Designing a nanobody against a Morganellaceae DUF5339 domain-containing protein

The binder covers a largely helical surface of this DUF5339 domain-containing protein, where nonpolar side chains lie among polar and charged ones. All structures and outcomes here are computed predictions, not laboratory measurements.

Target: MKRLLLAFCLTPVLAMAENAPLNISELANDYCEITGQTLSEAYSTNKTNSELTQATIAKLKSENVDLKQLETLESDLRQNLATAIDAIRSNKSNFANEADFQKSLNDSISACKLQTELLLNKS

Starting nanobody: EVQLVESGGGLVQPGGSLRLSCAASGRILLFSTMGWYRQAPGKGRELVAGIQGGVGITGYADSVKGRFTISRDNAKNTLYLQMNSLRPEDTAVYYCAFSRKARDFDDPDAFDYWGQGTLVTVSS

Modelled complex:
């Protein structure tokens, strides 16, 4: 039937260790692009849900994207990613082709960045 | 804390159109599940349409496919339901529903927040 997606977004790598000012735009960009790439691969590859989810969490950590700043538990993000990947794969027919899917994904990434910046600005 | 306020209900003749709005206040997260449910007198609540965050995957009850369209405006935190070709059996109180997490539309118990409802009456 239908499935739902959520993504949460996080910070640039080095600023937190030195108490540098938070770069909200970079955090939003990194989180949304990394989670967005996972959704792209859900559509275009045969990687398992577990492989995609684990790779996403590892990438967020390697880029020092701090989920606590997004008020997000890692366990909740893992569940949201898993649900979103399943929803995409069960609903590929909602998209005419990969270009149509990618257009929708790009719109969602843009919305992710906007919502993440709004969250962080309310600090 | 999320608060949902529906509007746009009213009395309409069969074949007419209405557009429902659900203004959300508070923090709407990207993965949030949103949807429209309805409840006719003496009946349970049933899913009308849902929309996922992320890539915007939508789902509809069979009874409304082709006639109703769900959409959202992320900048305004507002969910919409465009209802065309309305029928007397569409008469119900329509509720906006929200979950902070990615959820299956088929499970109404998955929704954390509900609006107060807006009445739609389709009658000559």
């Amino acid at each position: 039937m239908k499935r739902l997606l959520l993504a949460f977004c996080l910070t640039p790598v080095l600023a937190m260790a030195e108490n540098a000012p938070l770069n909200i735009s970079e955090l939003a960009n990194d989180y949304c692009e990394i989670t967005g790439q996972t959704l792209s691969e859900a559509y275009s590859t045969n990687k398992t849900n577990s492989e995609l989810t684990q790779a996403t969490i590892a990438k967020l950590k390697s880029e020092n994207v701090d989920l606590k700043q997004l008020e997000t538990l890692e366990s909740d993000l893992r569940q949201n990613l898993a649900t979103a990947i399943d929803a995409i794969r069960s609903n590929k027919s909602n998209f005419a082709n990969e270009a149509d899917f990618q257009k929708s994904l790009n719109d969602s990434i843009s919305a992710c960045k906007l919502q993440t910046e709004l969250l962080l600005n309310k600090s | 804390e999320v608060q949902l306020v529906e509007s746009g209900g009213g009395l309409v003749q069969p074949g007419g159109s209405l557009r429902l709005s659900c203004a959300a206040s508070g923090r709407i997260l990207l993965f949030s599940t949103m949807g429209w449910y309805r409840q006719a007198p003496g009946k349970g609540r049933e899913l009308v349409a849902g929309i996922q965050g992320g890539v915007g995957i939508t789902g509809y009850a069979d009874s409304v496919k082709g006639r109703f369209t769900i959409s959202r405006d992320n900048a305004k935190n507002t969910l919409y339901l465009q209802m065309n070709s309305l029928r007397p059996e569409d008469t119900a109180v329509y509720y906006c529903a929200f979950s902070r997490k990615a959820r299956d539309f088929d499970d109404p118990d998955a929704f954390d927040y509900w609006g107060q409802g807006t009445l739609v009456t389709v009658s000559s």

Numbering is sequential along each chain, not by an antibody scheme. Every substitution is in the binder and is made on the running best, initially the starting nanobody.

1. Q: Is Phe105Gln positive, negative or null for predicted affinity? A: Strongly negative, most likely. The binder's Phe105, in CDR3, has no stable contact with the target, yet the glutamine variant cannot be placed with confidence. Lost contacts do not explain this; the ring may support the loop's shape.

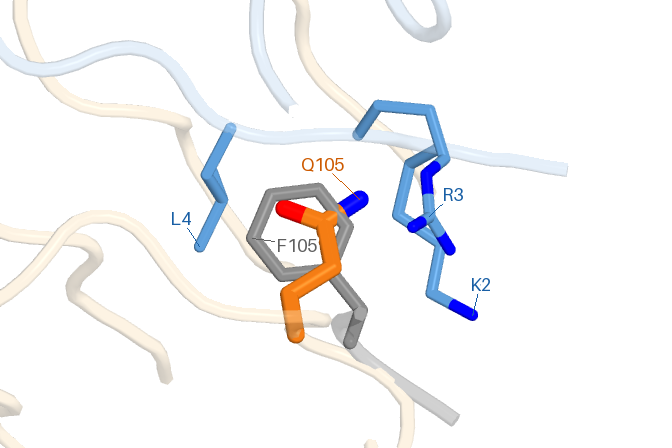
Phe105Gln overlaid on the earlier pose near target Lys2, Arg3 and Leu4, with the old side chain gray, the new one orange and target residues blue. Dashes in these pictures mark polar contacts in a single prediction; the text follows the consensus of the predictions, so the two can differ.

2. Q: Would one expect the Leu29Phe variant to bind less well than the running best? A: Yes, much weaker binding is expected. Leu29 in CDR1 makes no lasting target contact, and phenylalanine leaves the binding position uncertain. The contacts offer no reason.

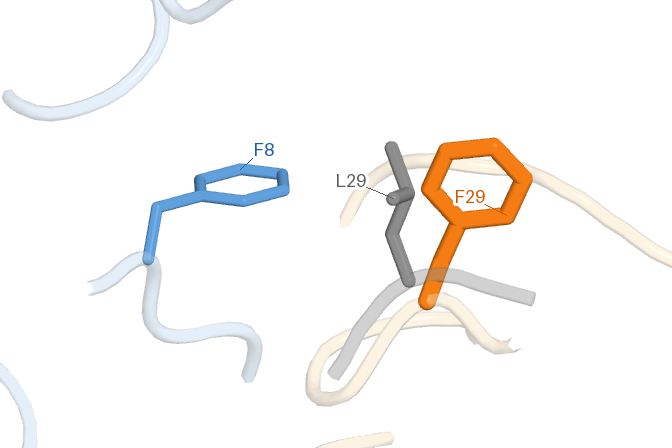
Leu29Phe overlaid on the earlier pose near target Phe8.

3. Q: How is predicted binding affected by Leu30Ile? A: Very negatively. Leu30 in CDR1 rests against target Cys112, whereas the isoleucine variant has no reliable placement. Isoleucine is equally large but branches closer to the backbone, so its shape may be the problem.

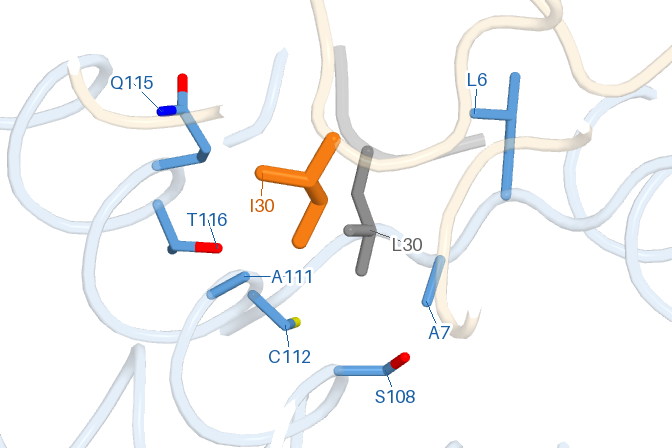
Leu30Ile overlaid on the earlier pose near target Ser108, Ala111, Cys112 and Gln115.

4. Q: Claim: Leu29Tyr with Phe31Gln gives a better predicted binder. Agree or disagree? A: Disagree; it is predicted to bind worse, with no dependable pose. Phe31 in CDR1 lies against target Leu77, Asn80, Leu81 and Ala84, a mostly nonpolar patch that probably suits glutamine poorly. An aromatic ring at 29 has already fared badly alone, so either substitution could be responsible.

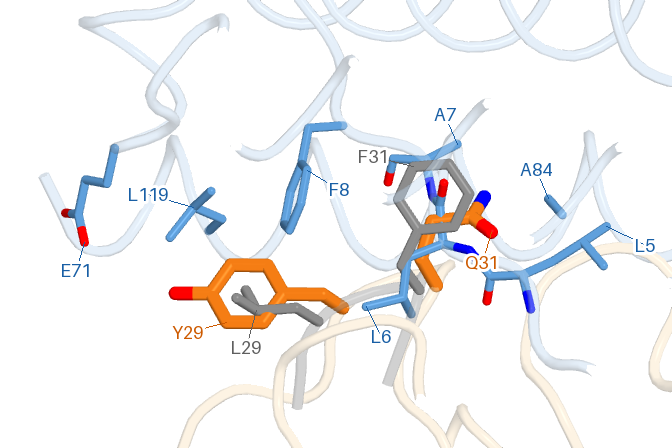
Leu29Tyr and Phe31Gln overlaid on the earlier pose near target Phe8, Glu71, Ala84 and Leu119.

5. Q: Is Asp106Asn positive, negative or null for predicted affinity? A: Positive, most likely, and it joins the running best. This removes a negative charge from CDR3, though neither side chain holds a steady target contact. The pose shifts: binder Arg27 loses its salt bridge to target Glu71, meets Leu118 and approaches the like-charged Lys122. These changes do not readily explain the gain.

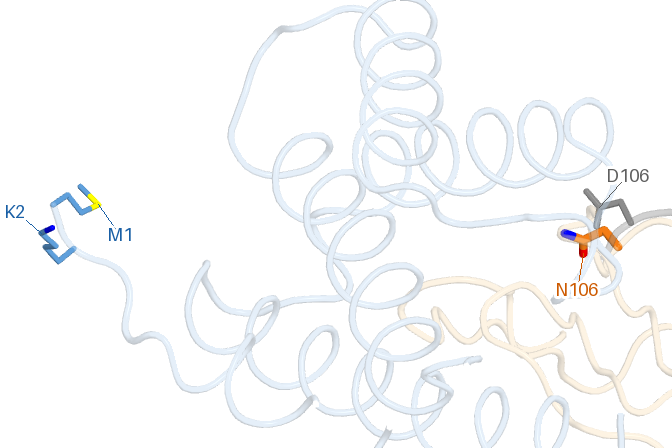
Asp106Asn with target Met1 and Lys2.

6. Q: Would one expect Ile28Leu with Phe31Leu to bind less well than the running best? A: Yes, far weaker binding is expected, and the pose becomes uncertain. Ile28 in CDR1 only grazes target Gln115, while Phe31 covers the Leu77 and Leu81 patch. Losing the broad ring is the likelier cause, but neither change is tested alone.

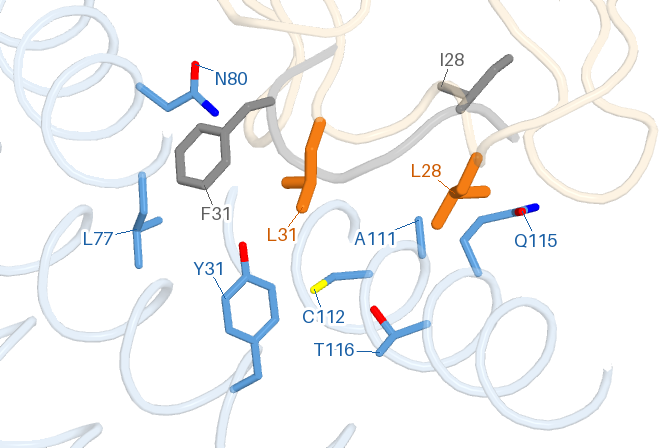
Ile28Leu and Phe31Leu overlaid on the earlier pose near target Leu77, Asn80, Cys112 and Gln115.

7. Q: How is predicted binding affected by Val55Trp? A: Very negatively. Val55 in CDR2 sits in a hydrophobic pocket formed by target Leu39, Ile88, Phe95, Phe101 and Leu105. The tryptophan variant finds no convincing pose, so this particular binder may be unable to accommodate the extra bulk.

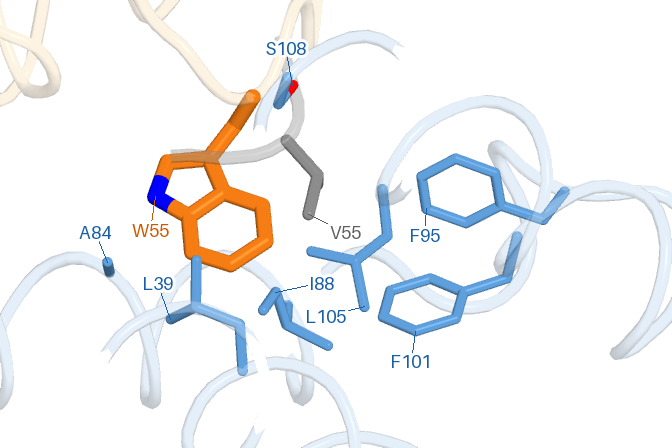
Val55Trp overlaid on the earlier pose near target Leu39, Ile88, Phe95, Phe101 and Leu105.

8. Q: Claim: Leu30Phe with Lys101Met gives a better predicted binder. Agree or disagree? A: Agree, binding is predicted to improve, and both are carried forward. Phe30 keeps leucine's contacts with target Ser108 and Cys112 and also reaches Leu39. In CDR3, Met101 trades lysine's salt bridge to target Asp76 for packing against Asp76, Gln79 and Asn80. Binder Arg27 leaves target Leu118 and regains Glu71. Broader packing plausibly helps, but the credit cannot be divided.

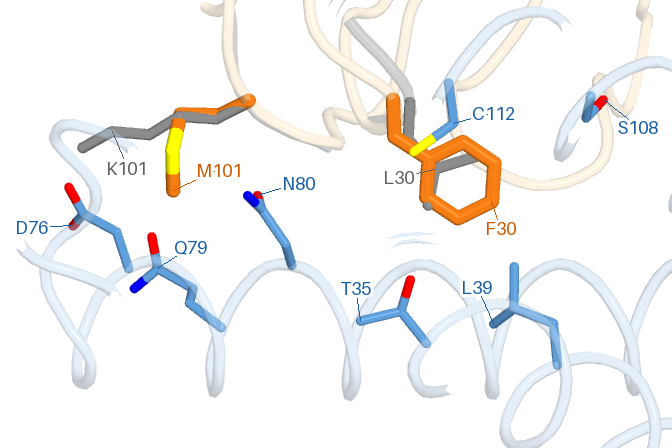
Leu30Phe and Lys101Met with target Leu39, Asp76, Gln79, Asn80, Ser108 and Cys112.

9. Q: Is Phe30His with Ile57Phe positive, negative or null for predicted affinity? A: Strongly negative, most likely. The more polar His30 keeps target Ser108 and Cys112 but loses Leu39. In CDR2, Ile57 lies against target Ala87, Asn91, Asn94 and Phe95; phenylalanine exchanges Asn94 for Ile88. Weaker hydrophobic packing at 30 or an awkward fit at 57 could account for the drop.

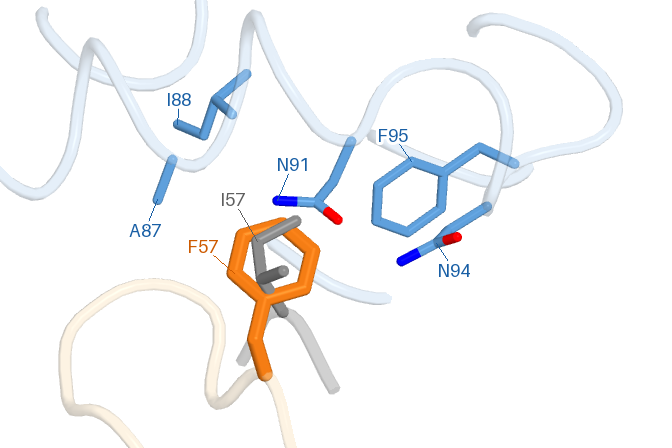
Ile57Phe with target Ala87, Ile88, Asn91, Asn94 and Phe95.

10. Q: Would one expect Phe30Leu with Phe31Leu to bind less well than the running best? A: Yes, much weaker binding is expected. Leu30 keeps the ring's contacts and adds target Thr35 and Ile109, but Leu31 loses Leu77 and Ala84. Binder Arg100 replaces Arg27 as the partner of target Glu71, and framework Asn74 loses its backbone hydrogen bond to target Gln115. The shrunken contact at 31 is the main suspect, though it is not isolated.

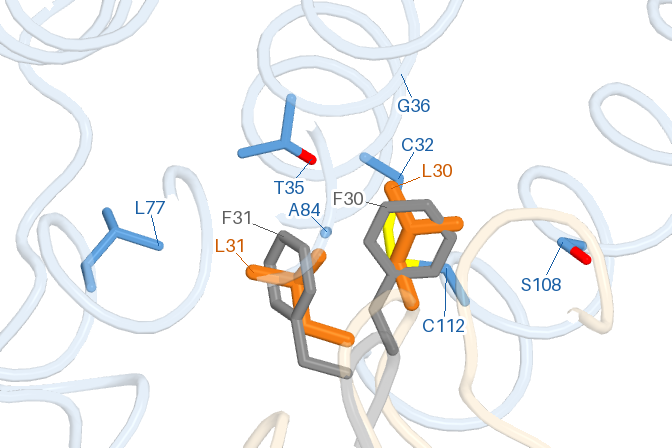
Phe30Leu and Phe31Leu with target Thr35, Leu77, Ala84, Ser108 and Cys112.

11. Q: How is predicted binding affected by Phe31Met with Ile57Val? A: Very negatively, with no trustworthy pose. Methionine replaces the flat ring on target Leu77 and Leu81 with a flexible chain, and valine shortens the side chain facing target Phe95. Both remain nonpolar, suggesting that hydrophobicity alone is not enough at one or both sites.

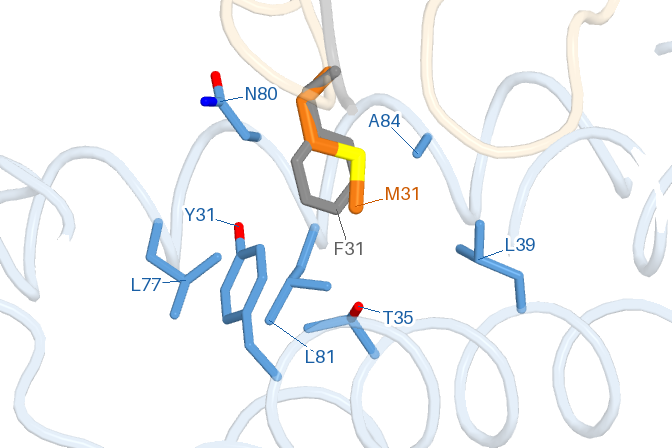
Phe31Met with target Leu77, Asn80, Leu81 and Ala84.

12. Q: Claim: Thr58Leu gives a better predicted binder. Agree or disagree? A: Disagree; predicted binding is about equal, so threonine stays. Thr58 in CDR2 makes a backbone hydrogen bond to target Asn94, which leucine merely brushes. That bond seems to contribute little.

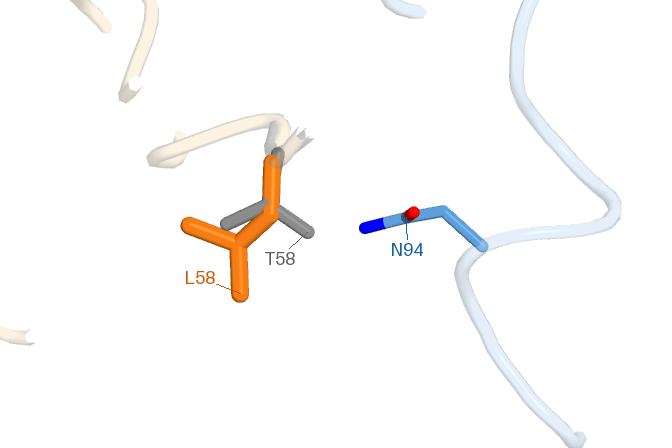
Thr58Leu with target Asn94.

13. Q: Is Val55Tyr positive, negative or null for predicted affinity? A: Strongly negative, most likely. Valine now touches target Ile88, Phe95, Phe101, Ser104 and Leu105. Tyrosine reaches Leu39 but keeps only Ile88 of those. Its shape or its polar hydroxyl may be a poor match for this greasy pocket.

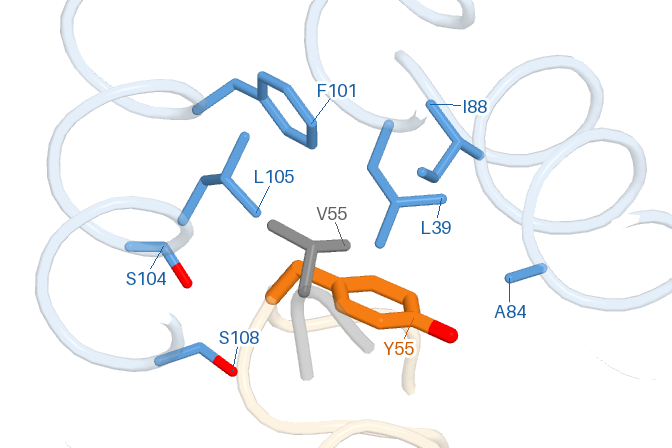
Val55Tyr with target Leu39, Ile88, Phe101 and Leu105.

14. Q: Would one expect Leu29Pro with Phe31Arg to bind less well than the running best? A: Yes, far weaker binding is expected, without a credible pose. Position 29 has no steady target contact, but proline restricts the backbone, and arginine puts a charge where Phe31 meets target Leu77 and Leu81. Either could disrupt CDR1.

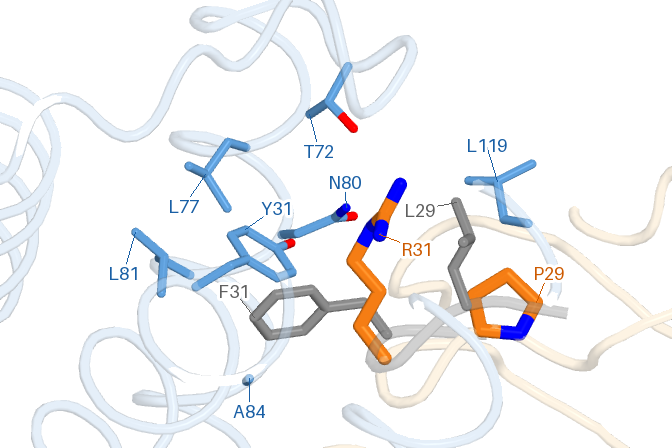
Leu29Pro and Phe31Arg overlaid on the earlier pose near target Leu77, Asn80, Leu81 and Ala84.

15. Q: How is predicted binding affected by Ile57Asn? A: Very negatively. Asparagine hydrogen-bonds to the backbone of target Ala87 but gives up isoleucine's packing on Ala87, Asn91, Asn94 and Phe95. Binder Val55 also gains a backbone hydrogen bond to target Ser104. The new bonds apparently cannot repay the lost packing.

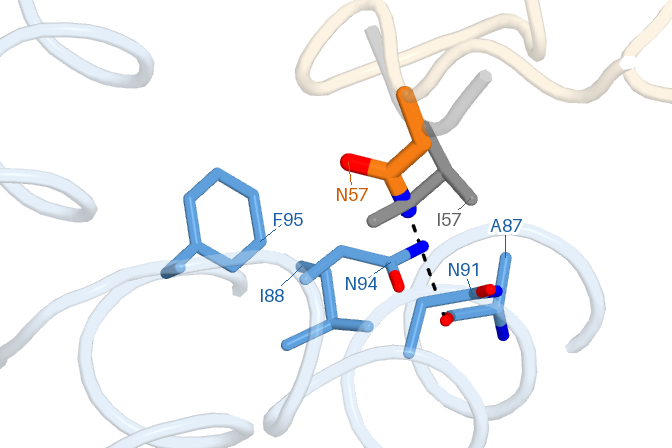
Ile57Asn with target Ala87, Asn91, Asn94 and Phe95.

16. Q: Claim: Val55Trp, made on the present running best, gives a better predicted binder. Agree or disagree? A: Agree, it is predicted to bind better and is kept. Tryptophan retains target Ile88, Phe101 and Leu105, exchanging Phe95 and Ser104 for Leu39 and Ala84. Binder Phe30 gains target Ile109, while binder Gly54 loses its backbone hydrogen bond to target Ser108. The same substitution fares badly in design 7, before Leu30Phe and Lys101Met. That pair may position the binder so that tryptophan fits, perhaps through Phe30, which also touches target Leu39.

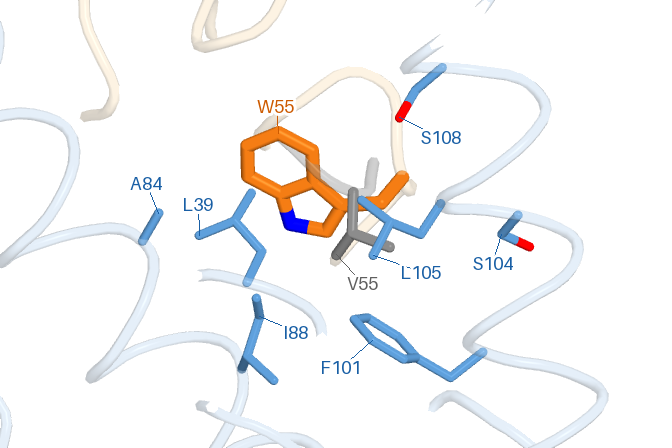
Val55Trp with target Leu39, Ala84, Ile88, Phe101 and Leu105.

The best design overall is design 16, carrying Leu30Phe, Val55Trp, Lys101Met and Asp106Asn. It is predicted to bind far better than the starting nanobody, with a confidently modelled interface.

Final nanobody: EVQLVESGGGLVQPGGSLRLSCAASGRILFFSTMGWYRQAPGKGRELVAGIQGGWGITGYADSVKGRFTISRDNAKNTLYLQMNSLRPEDTAVYYCAFSRMARDFNDPDAFDYWGQGTLVTVSS

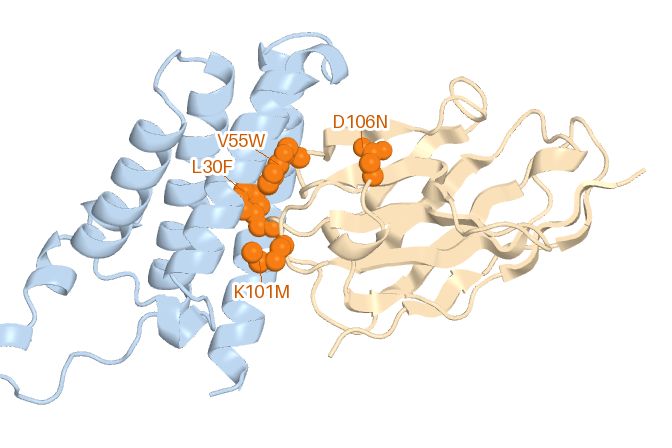
The final complex, with the target pale blue, the binder pale orange and side chains that differ from the start as orange spheres.

For this target, the predictions favor well-fitted hydrophobic side chains in CDR1 and CDR2. Binder Phe30 spreads over target Thr35, Gly36, Leu39, Leu105, Ser108, Ile109 and Cys112. Binder Phe31 covers target Leu77, Asn80, Leu81 and Ala84, and every design replacing it fares worse, though always alongside another change. Position 55 favors tryptophan in the pocket around target Ile88, Phe101 and Leu105 once Phe30 and Met101 are present, and valine before that. Position 57 favors isoleucine beside target Phe95.

In CDR3, the favored design has Met101 packing along target Asp76, Gln79 and Asn80, a backbone hydrogen bond from Ala102 to target Asn80, and neutral Asn106. Position 58 accepts threonine or leucine.

The predictions argue against isoleucine at 30, tyrosine at 55, and trading packing for hydrogen bonds at 57. They also favor keeping binder Leu29 and Phe105, which appear to matter despite making no steady contact with the target.